# Side-chain requirements of a nanobody against a STAS/SEC14 domain

## The starting design and its pose

The starting design is a nanobody (VHH) modelled against a STAS/SEC14 domain-containing protein from Comamonadaceae. Every structure and binding outcome here comes from computational prediction, not measurement.

Starting nanobody: EVQLVESGGGLVQPGGSLRLSCAASGFIISESKTHWVRQAPGKGLEWIGRIDIDGAIKYAPSLKSLVTISRDNSKNTLYLQMNSLRAEDTATYYCVRIHFPNENEALLHWGQGTTVTVSS

Target: MSFDVLIQRDAHFMRVKVAGHPSLDQLLSLFHLLAVESETWVHNTLLVDLRRVESQFTEAEQAEVGREVAASLAHLRRIASVVPTHRLTRISERAAKQNGMDVCVFDVEDDAIDWLAATA

A model of the two together, with the target as the first chain:
Amino acid sequence: MSFDVLIQRDAHFMRVKVAGHPSLDQLLSLFHLLAVESETWVHNTLLVDLRRVESQFTEAEQAEVGREVAASLAHLRRIASVVPTHRLTRISERAAKQNGMDVCVFDVEDDAIDWLAATA
Amino acid sequence: EVQLVESGGGLVQPGGSLRLSCAASGFIISESKTHWVRQAPGKGLEWIGRIDIDGAIKYAPSLKSLVTISRDNSKNTLYLQMNSLRAEDTATYYCVRIHFPNENEALLHWGQGTTVTVSS
């Protein structure tokens, strides 16, 4: 099962869209690659759009994603994630925060964008 | 159709050398940024290096003395030369294309991977 990734530069944040059926390892590998690519980005805030991801991850796997985001993307100021409402568990968010990364997960894109724009 | 096909993997003894190939179709390899990455069994992805559109090459510091990335534009193929192979180099190796259709977007394409096993 393949998956697709699109990176877009928005006016005030970077956007990463993921679609398809990535395995856990493939999703973790994406965040490692983003760590390298983000060194040259013009924005230090990131919106990760996961609404088109078909994969289902266990609670342990969701926590591992959160830890990886914190480990790989710590140089970014904020990361917002957007998921369908039925996947709004906040497990990856909690794991990332426990590891020092300012992450919040939303089920409405405009809420995520507003949060990214807010001053700390 | 954009495709990346890695080849050249296999079983090799410690201390040996191996050259991996990434054959590109559906795009011109010299017009894209391309990464080599690897994933050891049960581990997250490790970035090896990249070659930019202008031909500039960057390597992971820990692998810089052990690997060489090159590109043969006449064959539309990217190469990874690996020397002094060790057991920890056992992994599946992927090439990843980053295409910039405009200044604000990047599309990422993964190959299927080729497996290297370093065993005595």
């Amino acid at each position: 099962m393949s998956f697709d990734v699109l990176i877009q530069r928005d006016a005030h944040f970077m956007r990463v869209k993921v679609a398809g059926h990535p395995s856990l390892d493939q999703l973790l590998s994406l965040f490692h690659l983003l760590a390298v690519e983000s060194e040259t980005w013009v924005h230090n805030t990131l919106l990760v759009d996961l609404r088109r991801v078909e994969s289902q991850f266990t609670e342990a796997e969701q926590a591992e994603v959160g830890r990886e985001v914190a480990a790989s993307l710590a140089h970014l100021r904020r990361i917002a994630s957007v998921v369908p409402t039925h996947r709004l568990t906040r497990i990856s968010e909690r794991a990332a925060k426990q590891n020092g990364m300012d992450v919040c997960v939303f089920d409405v894109e405009d809420d995520a964008i507003d949060w990214l724009a807010a001053t700390a | 159709e954009v495709q990346l096909v890695e080849s050249g993997g296999g079983l090799v003894q410690p201390g040996g050398s191996l050259r991996l190939s990434c054959a590109a179709s559906g795009f011109i390899i010299s017009e894209s940024k391309t990464h080599w990455v690897r994933q050891a069994p049960g581990k997250g992805l490790e970035w090896i290096g990249r070659i930019d559109i202008d031909g500039a090459i960057k390597y992971a510091p820990s692998l810089k003395s052990l690997v060489t990335i090159s590109r043969d534009n006449s064959k539309n193929t990217l190469y990874l030369q690996m020397n002094s192979l060790r057991a920890e180099d056992t992994a599946t190796y992927y090439c990843v294309r980053i295409h910039f259709p405009n200044e604000n977007e990047a599309l990422l394409h993964w190959g299927q991977g080729t497996t290297v096993t370093v065993s005595s």

Residues are numbered sequentially along each chain, not by an antibody scheme. The nanobody's CDR3 runs alongside a target strand, where binder N104, A106 and L108 form backbone hydrogen bonds with target R9, I7 and V5, respectively. Binder L45, W47, V96, I98 and W110 lie against a helical surface spanning target S29 to E37. Polar contacts flank this packing: binder Q39 meets target D25, binder K33 and H35 meet target E37, and binder K58 meets target E39.

Each mutant carries one swap in the nanobody. It is made from, and compared with, the running best, which is initially the starting design.

## CDR3 along the target strand

The first mutant, E105Y, replaces a glutamate that rests against target L6 and Q8 and hydrogen bonds to the latter. The swap is predicted to diminish binding. No reliable pose emerges, so the tyrosine's contacts are unknown, but a rigid ring may be unable to reproduce the glutamate's hydrogen bond.

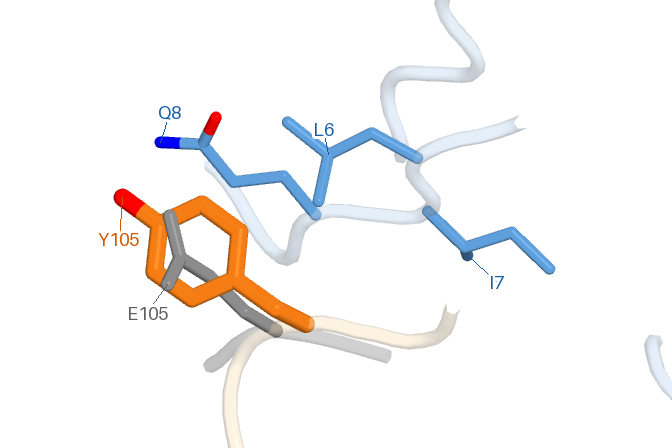
E105Y beside target L6, I7 and Q8, with the old side chain in gray, the new one in orange and target residues in blue. Dashes in these pictures mark polar contacts in a single prediction; only those that persist from model to model count as bonds in the text.

Binder L108 pairs its backbone with target V5 and lies against target V5 and I7. Exchanging it for arginine, L108R, is predicted to diminish binding sharply. The mutant cannot be placed with confidence; a likely cause is the cost of burying a long, charged side chain among hydrophobic ones.

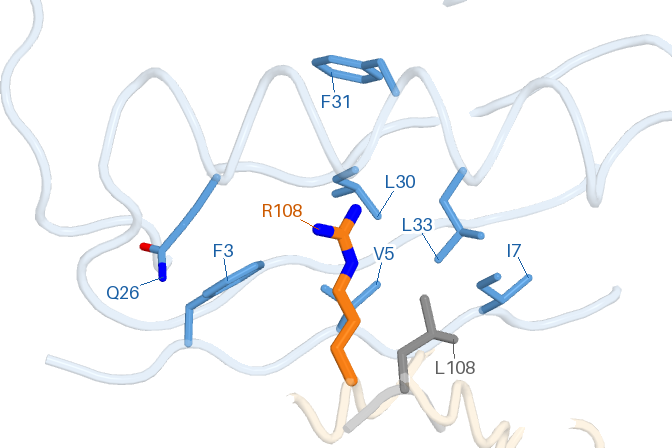
L108R laid onto the earlier design's pose, among target residues including V5, I7, L30 and L33.

N104W alters an asparagine that holds target R9 through both backbone pairing and a further hydrogen bond. This mutant is predicted to diminish binding, and its pose is uncertain. Tryptophan is much larger and lacks the amide, so it probably cannot engage the arginine in the same way.

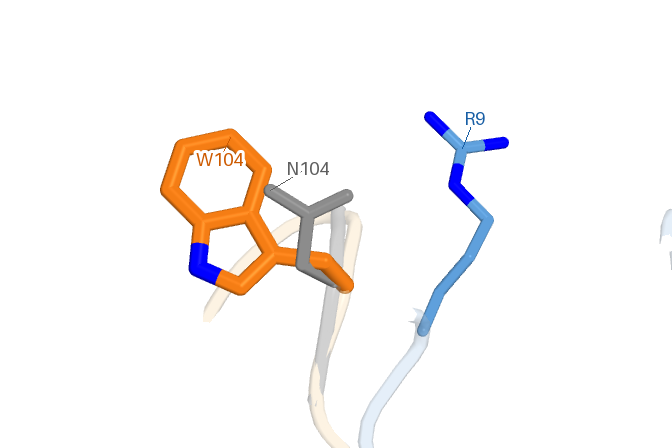
The N104W swap next to target R9.

The neighbouring binder residue, E103, only grazes target R9, and E103Q removes its charge while preserving its shape. The prediction is diminished binding, with no dependable model of the complex. Lost attraction to the arginine could contribute, although so marginal a contact is a weak explanation.

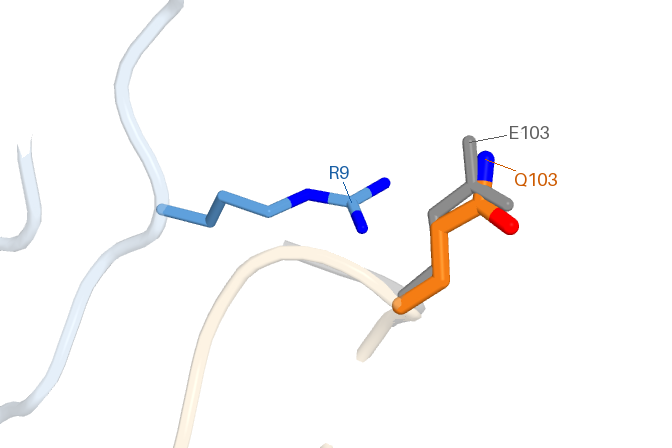
E103Q shown with target R9.

A106V enlarges an alanine whose backbone hydrogen bonds to that of target I7. Predicted binding diminishes, and the valine's contacts cannot be assigned. Valine ordinarily suits a strand, so the difficulty may be a lack of room for its branched side chain.

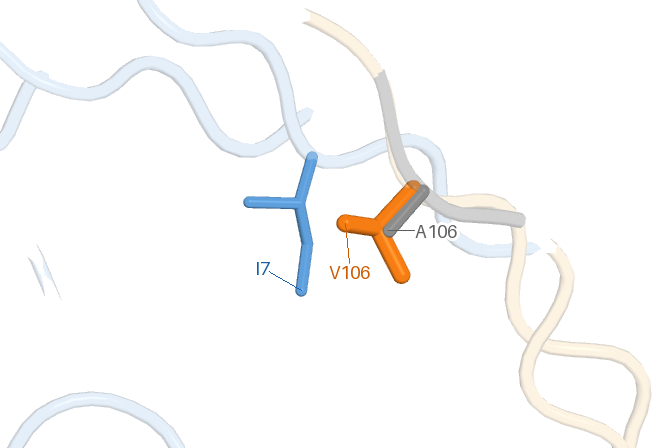
A106V across from target I7.

With L108V, the leucine lying against target V5 and I7 becomes a shorter residue that is still hydrophobic. The swap is predicted to diminish binding, though less than arginine does. The pose is unresolved, but valine plausibly falls short of the surface that leucine covers.

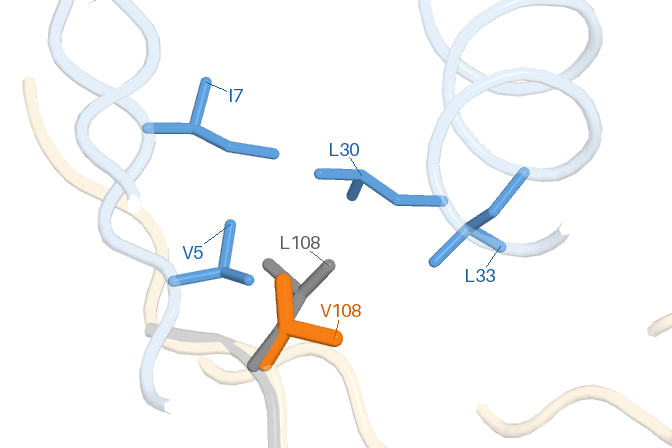
L108V amid target V5, I7, L30 and L33.

Binder L107 leans on target L6, and L107F puts an aromatic ring in its place. Predicted binding is essentially unchanged, so the swap is not carried forward. Phenylalanine keeps the contact with target L6, while binder E105 loses its packing against target Q8. The position appears to accept a larger hydrophobic residue without profiting from it.

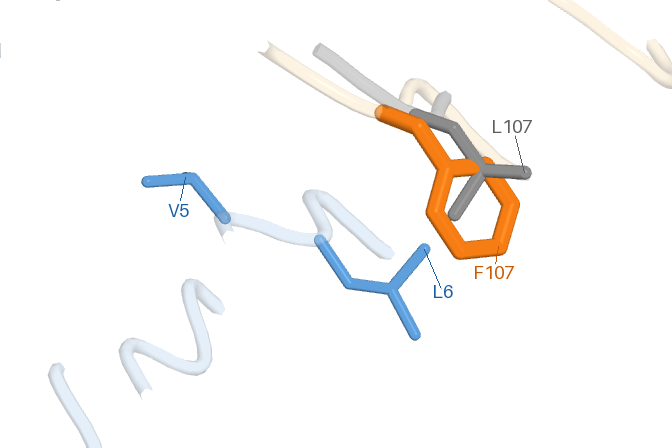
L107F alongside target V5 and L6.

A106R introduces a long, positive side chain at the alanine paired with target I7. It is predicted to diminish binding and yields no trustworthy pose. Since arginine does not branch near the backbone as valine does, added bulk is the more likely problem shared by the two.

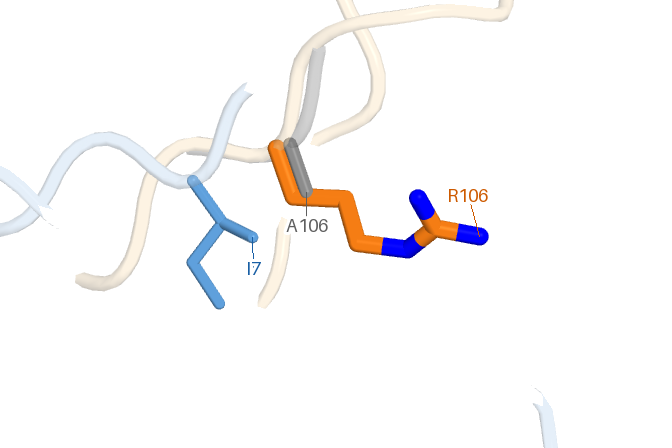
The A106R swap with target I7.

In N104S, the asparagine bonded to target R9 gives way to a smaller polar residue. Binding is predicted to diminish. Serine preserves the backbone pairing with target R9 but loses the additional hydrogen bond, which suggests that the reach and chemistry of the amide matter in their own right.

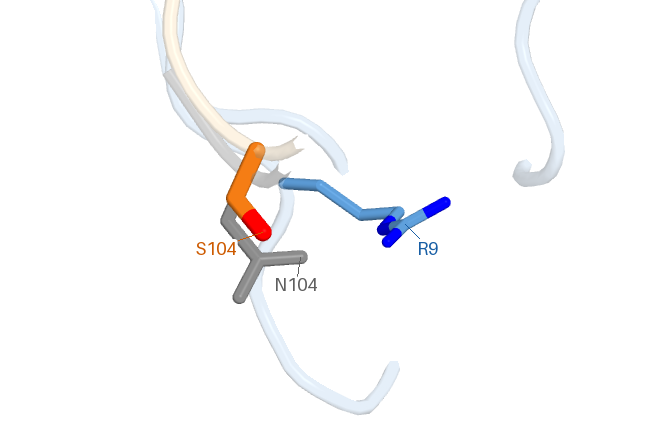
N104S beside target R9.

L108N offers target V5 and I7 an amide of roughly the same size as the leucine they normally touch. The swap is predicted to diminish binding greatly, and no convincing pose is found. Burying an amide without hydrogen-bond partners is costly, so similar size probably cannot make up for lost hydrophobicity.

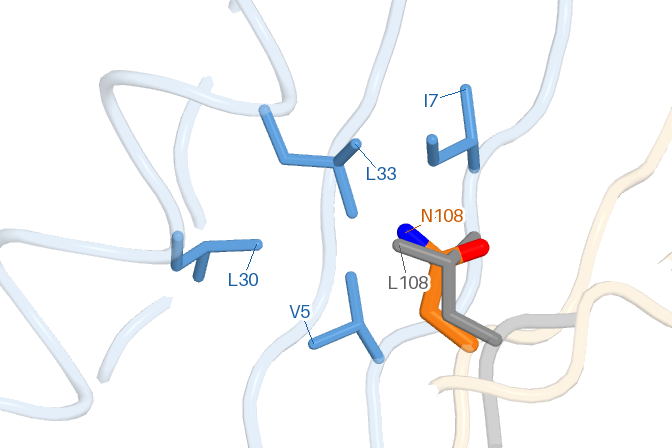
L108N with target V5, I7, L30 and L33.

A106T adds a hydroxyl and a methyl group to the alanine opposite target I7. The computed effect is to diminish binding, leaving the arrangement of the complex in doubt. Hydrophobic, charged and polar replacements fare alike here, which points to size as their common drawback.

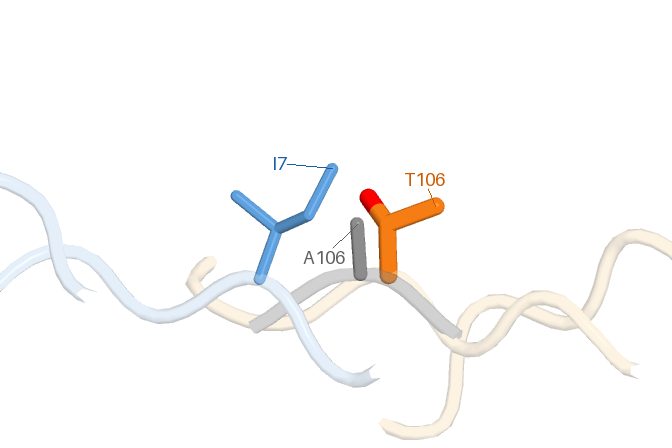
A106T opposite target I7.

E105F places a purely hydrophobic ring where glutamate touches target L6 and hydrogen bonds to target Q8. This swap is predicted to diminish binding. No contacts can be read reliably, but the agreement with tyrosine suggests that aromatic packing is a poor substitute for a flexible polar side chain.

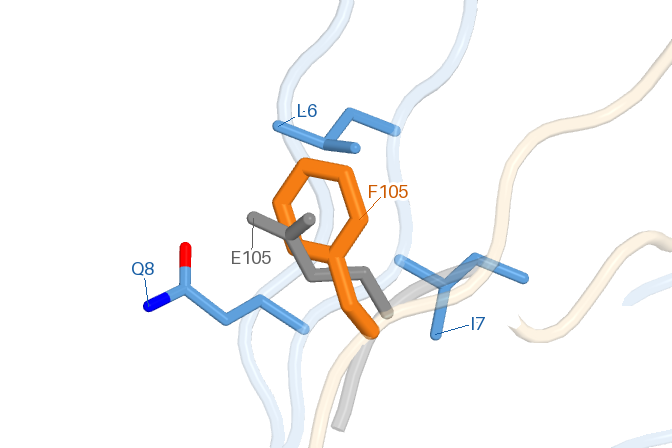
E105F near target L6, I7 and Q8.

N104I exchanges the amide that engages target R9 for a branched hydrocarbon. Predicted binding diminishes, and the starting design remains the running best. The pose is uncertain, but isoleucine's side chain cannot hydrogen bond, consistent with the need for an amide inferred from serine and tryptophan.

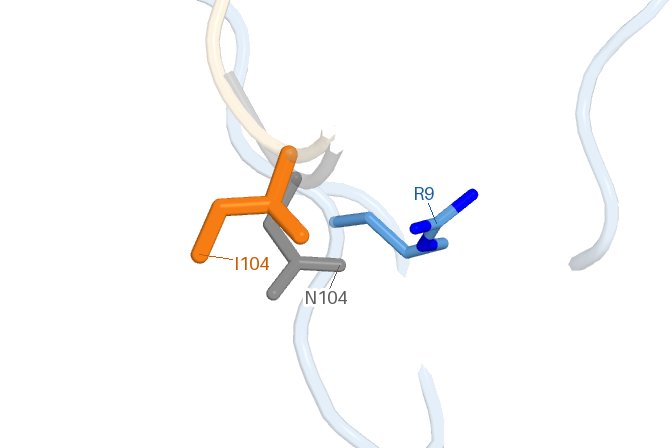
The N104I swap beside target R9.

## Where CDR3 meets the helical surface

Near the base of CDR3, binder I98 presses against target E37, and I98V shortens it by one carbon. The swap is predicted to boost binding, and this mutant becomes the running best. Valine only brushes target E37, so added contact does not explain the gain. It may instead ease crowding around a glutamate that also engages binder K33 and H35.

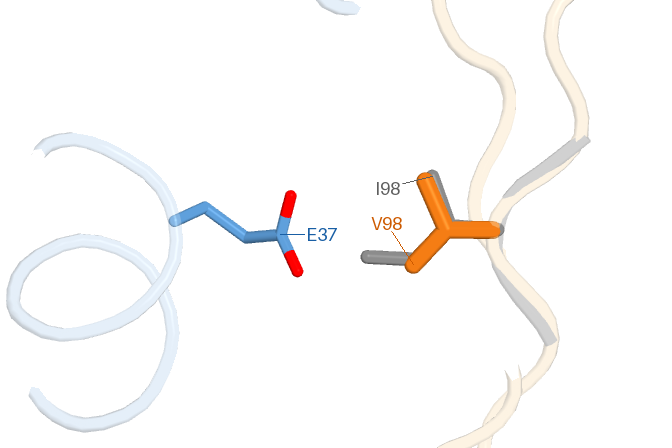
I98V next to target E37.

On the V98 background, L108I shifts the branch point of the side chain lying against target V5 and I7. It is predicted to diminish binding markedly. Isoleucine retains those contacts and the backbone pairing, and even reaches target L33, but binder N104 loses a hydrogen bond to target R9. Branching next to the backbone, which valine shares, may disturb how the strand sits.

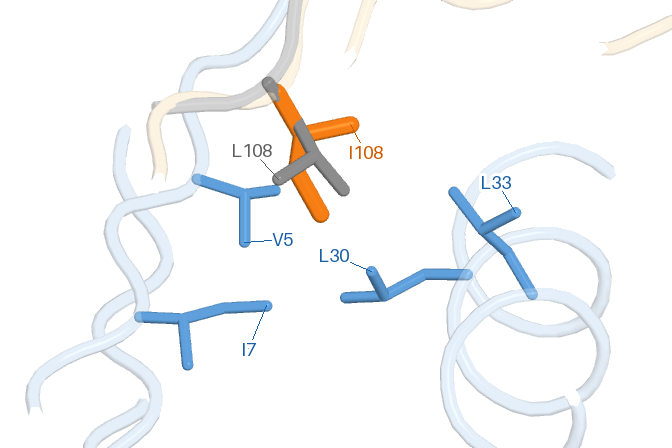
L108I among target V5, I7, L30 and L33.

## Polar contacts on the strand and helix

E103Q is now made in the presence of V98, with the glutamate still at the fringe of target R9. Predicted binding holds steady, and the running best keeps E103. Glutamine makes the same glancing contact. The contacts do not explain the contrast with the earlier result, but a swap's effect can evidently depend on its background.

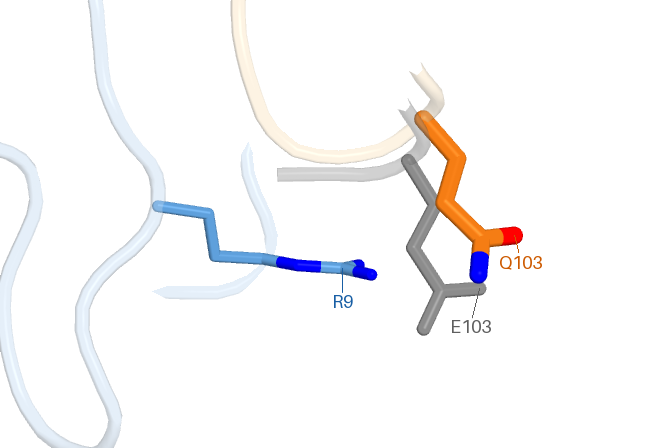
The E103Q swap near target R9.

In CDR1, binder K33 lies against target E37 and forms a salt bridge with it; K33R changes the group that carries the positive charge. The swap is predicted to boost binding substantially and joins I98V in the running best. Arginine makes the same kinds of contact as lysine, so the reason must be inferred. Its flat guanidinium group may offer the carboxylate better hydrogen-bond geometry.

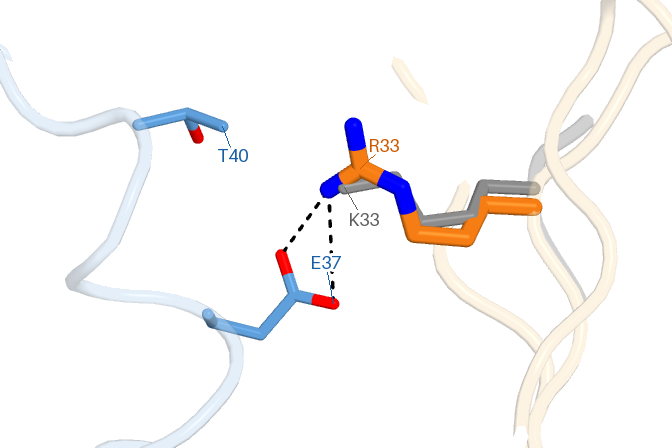
K33R with target E37 and T40.

E105Q neutralises the glutamate that contacts target L6 and Q8. Binding is predicted to stay about level, and the swap is not retained. Glutamine preserves the packing and the hydrogen bond to target Q8, although binder W110 loses a contact with target M1. Read alongside the aromatic mutants, this suggests that shape and hydrogen bonding matter more here than charge.

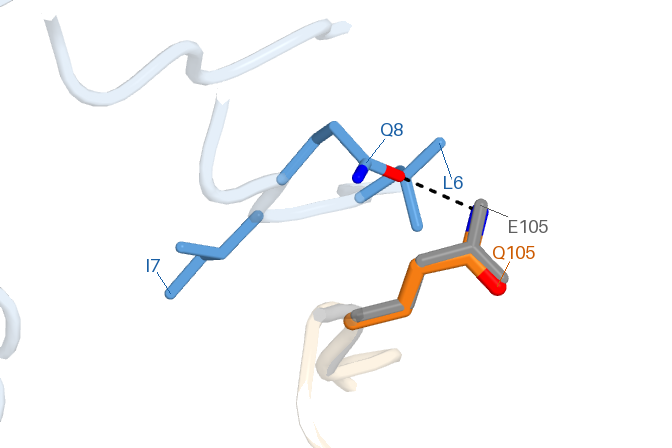
E105Q alongside target L6, I7 and Q8.

Binder F100 sits just within reach of target E37, and F100K replaces its ring with a positive side chain. The swap is predicted to diminish binding. Lysine finds no stable partner on the target; elsewhere, binder L45 gains contact with target L28 and binder W110 loses target M1. The ring may help shape CDR3, a role that an unpaired charge would not fill.

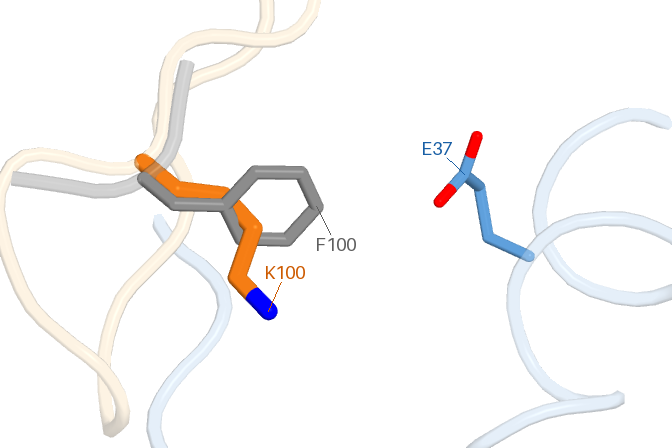
F100K in the vicinity of target E37.

## The interface as a whole

The best design overall carries K33R and I98V. It is predicted to bind far better than the starting design, and its interface is modelled with confidence.

Final nanobody: EVQLVESGGGLVQPGGSLRLSCAASGFIISESRTHWVRQAPGKGLEWIGRIDIDGAIKYAPSLKSLVTISRDNSKNTLYLQMNSLRAEDTATYYCVRVHFPNENEALLHWGQGTTVTVSS

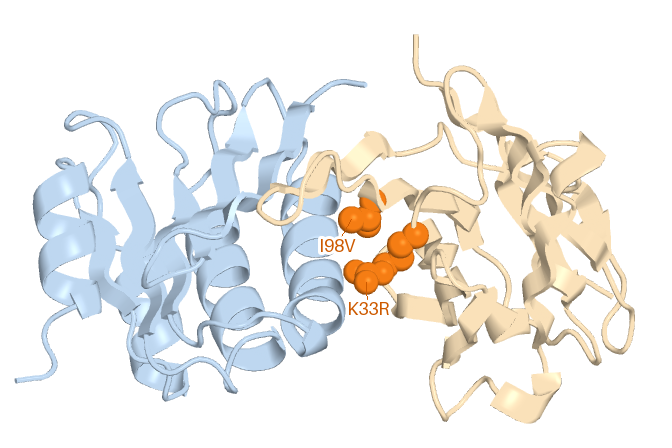
The final complex, with the target in pale blue, the binder in pale orange and the side chains changed by K33R and I98V as orange spheres.

Along the target strand, the predictions favor backbone pairing through binder positions 104, 106 and 108, each with a closely specified side chain. They prefer asparagine at 104 for target R9, a small alanine at 106 against target I7, and leucine at 108 against target V5 and I7. The intervening binder positions allow some choice: glutamate or glutamine at 105 to hydrogen bond with target Q8, and leucine or phenylalanine at 107 against target L6. Binder E103 forms a salt bridge with target R9 in the final model, though the evidence for needing its charge is mixed.

On the helical surface, both predicted gains centre on target E37. It is best served by arginine at binder position 33 and a compact valine at 98, which rests against it in the final model, while binder H35 supplies a hydrogen bond. Hydrophobic binder residues L45, W47, V96 and W110 cover the adjoining surface, and binder Q39 and K58 pair with target D25 and E39, although these positions and H35 are untested.

The predictions argue against enlarging binder A106, removing the amide of N104, placing an aromatic ring at 105 or trading F100 for lysine. Above all, they favor keeping leucine at binder position 108, where a charge, a polar amide and even the isomer isoleucine each carry a large predicted cost.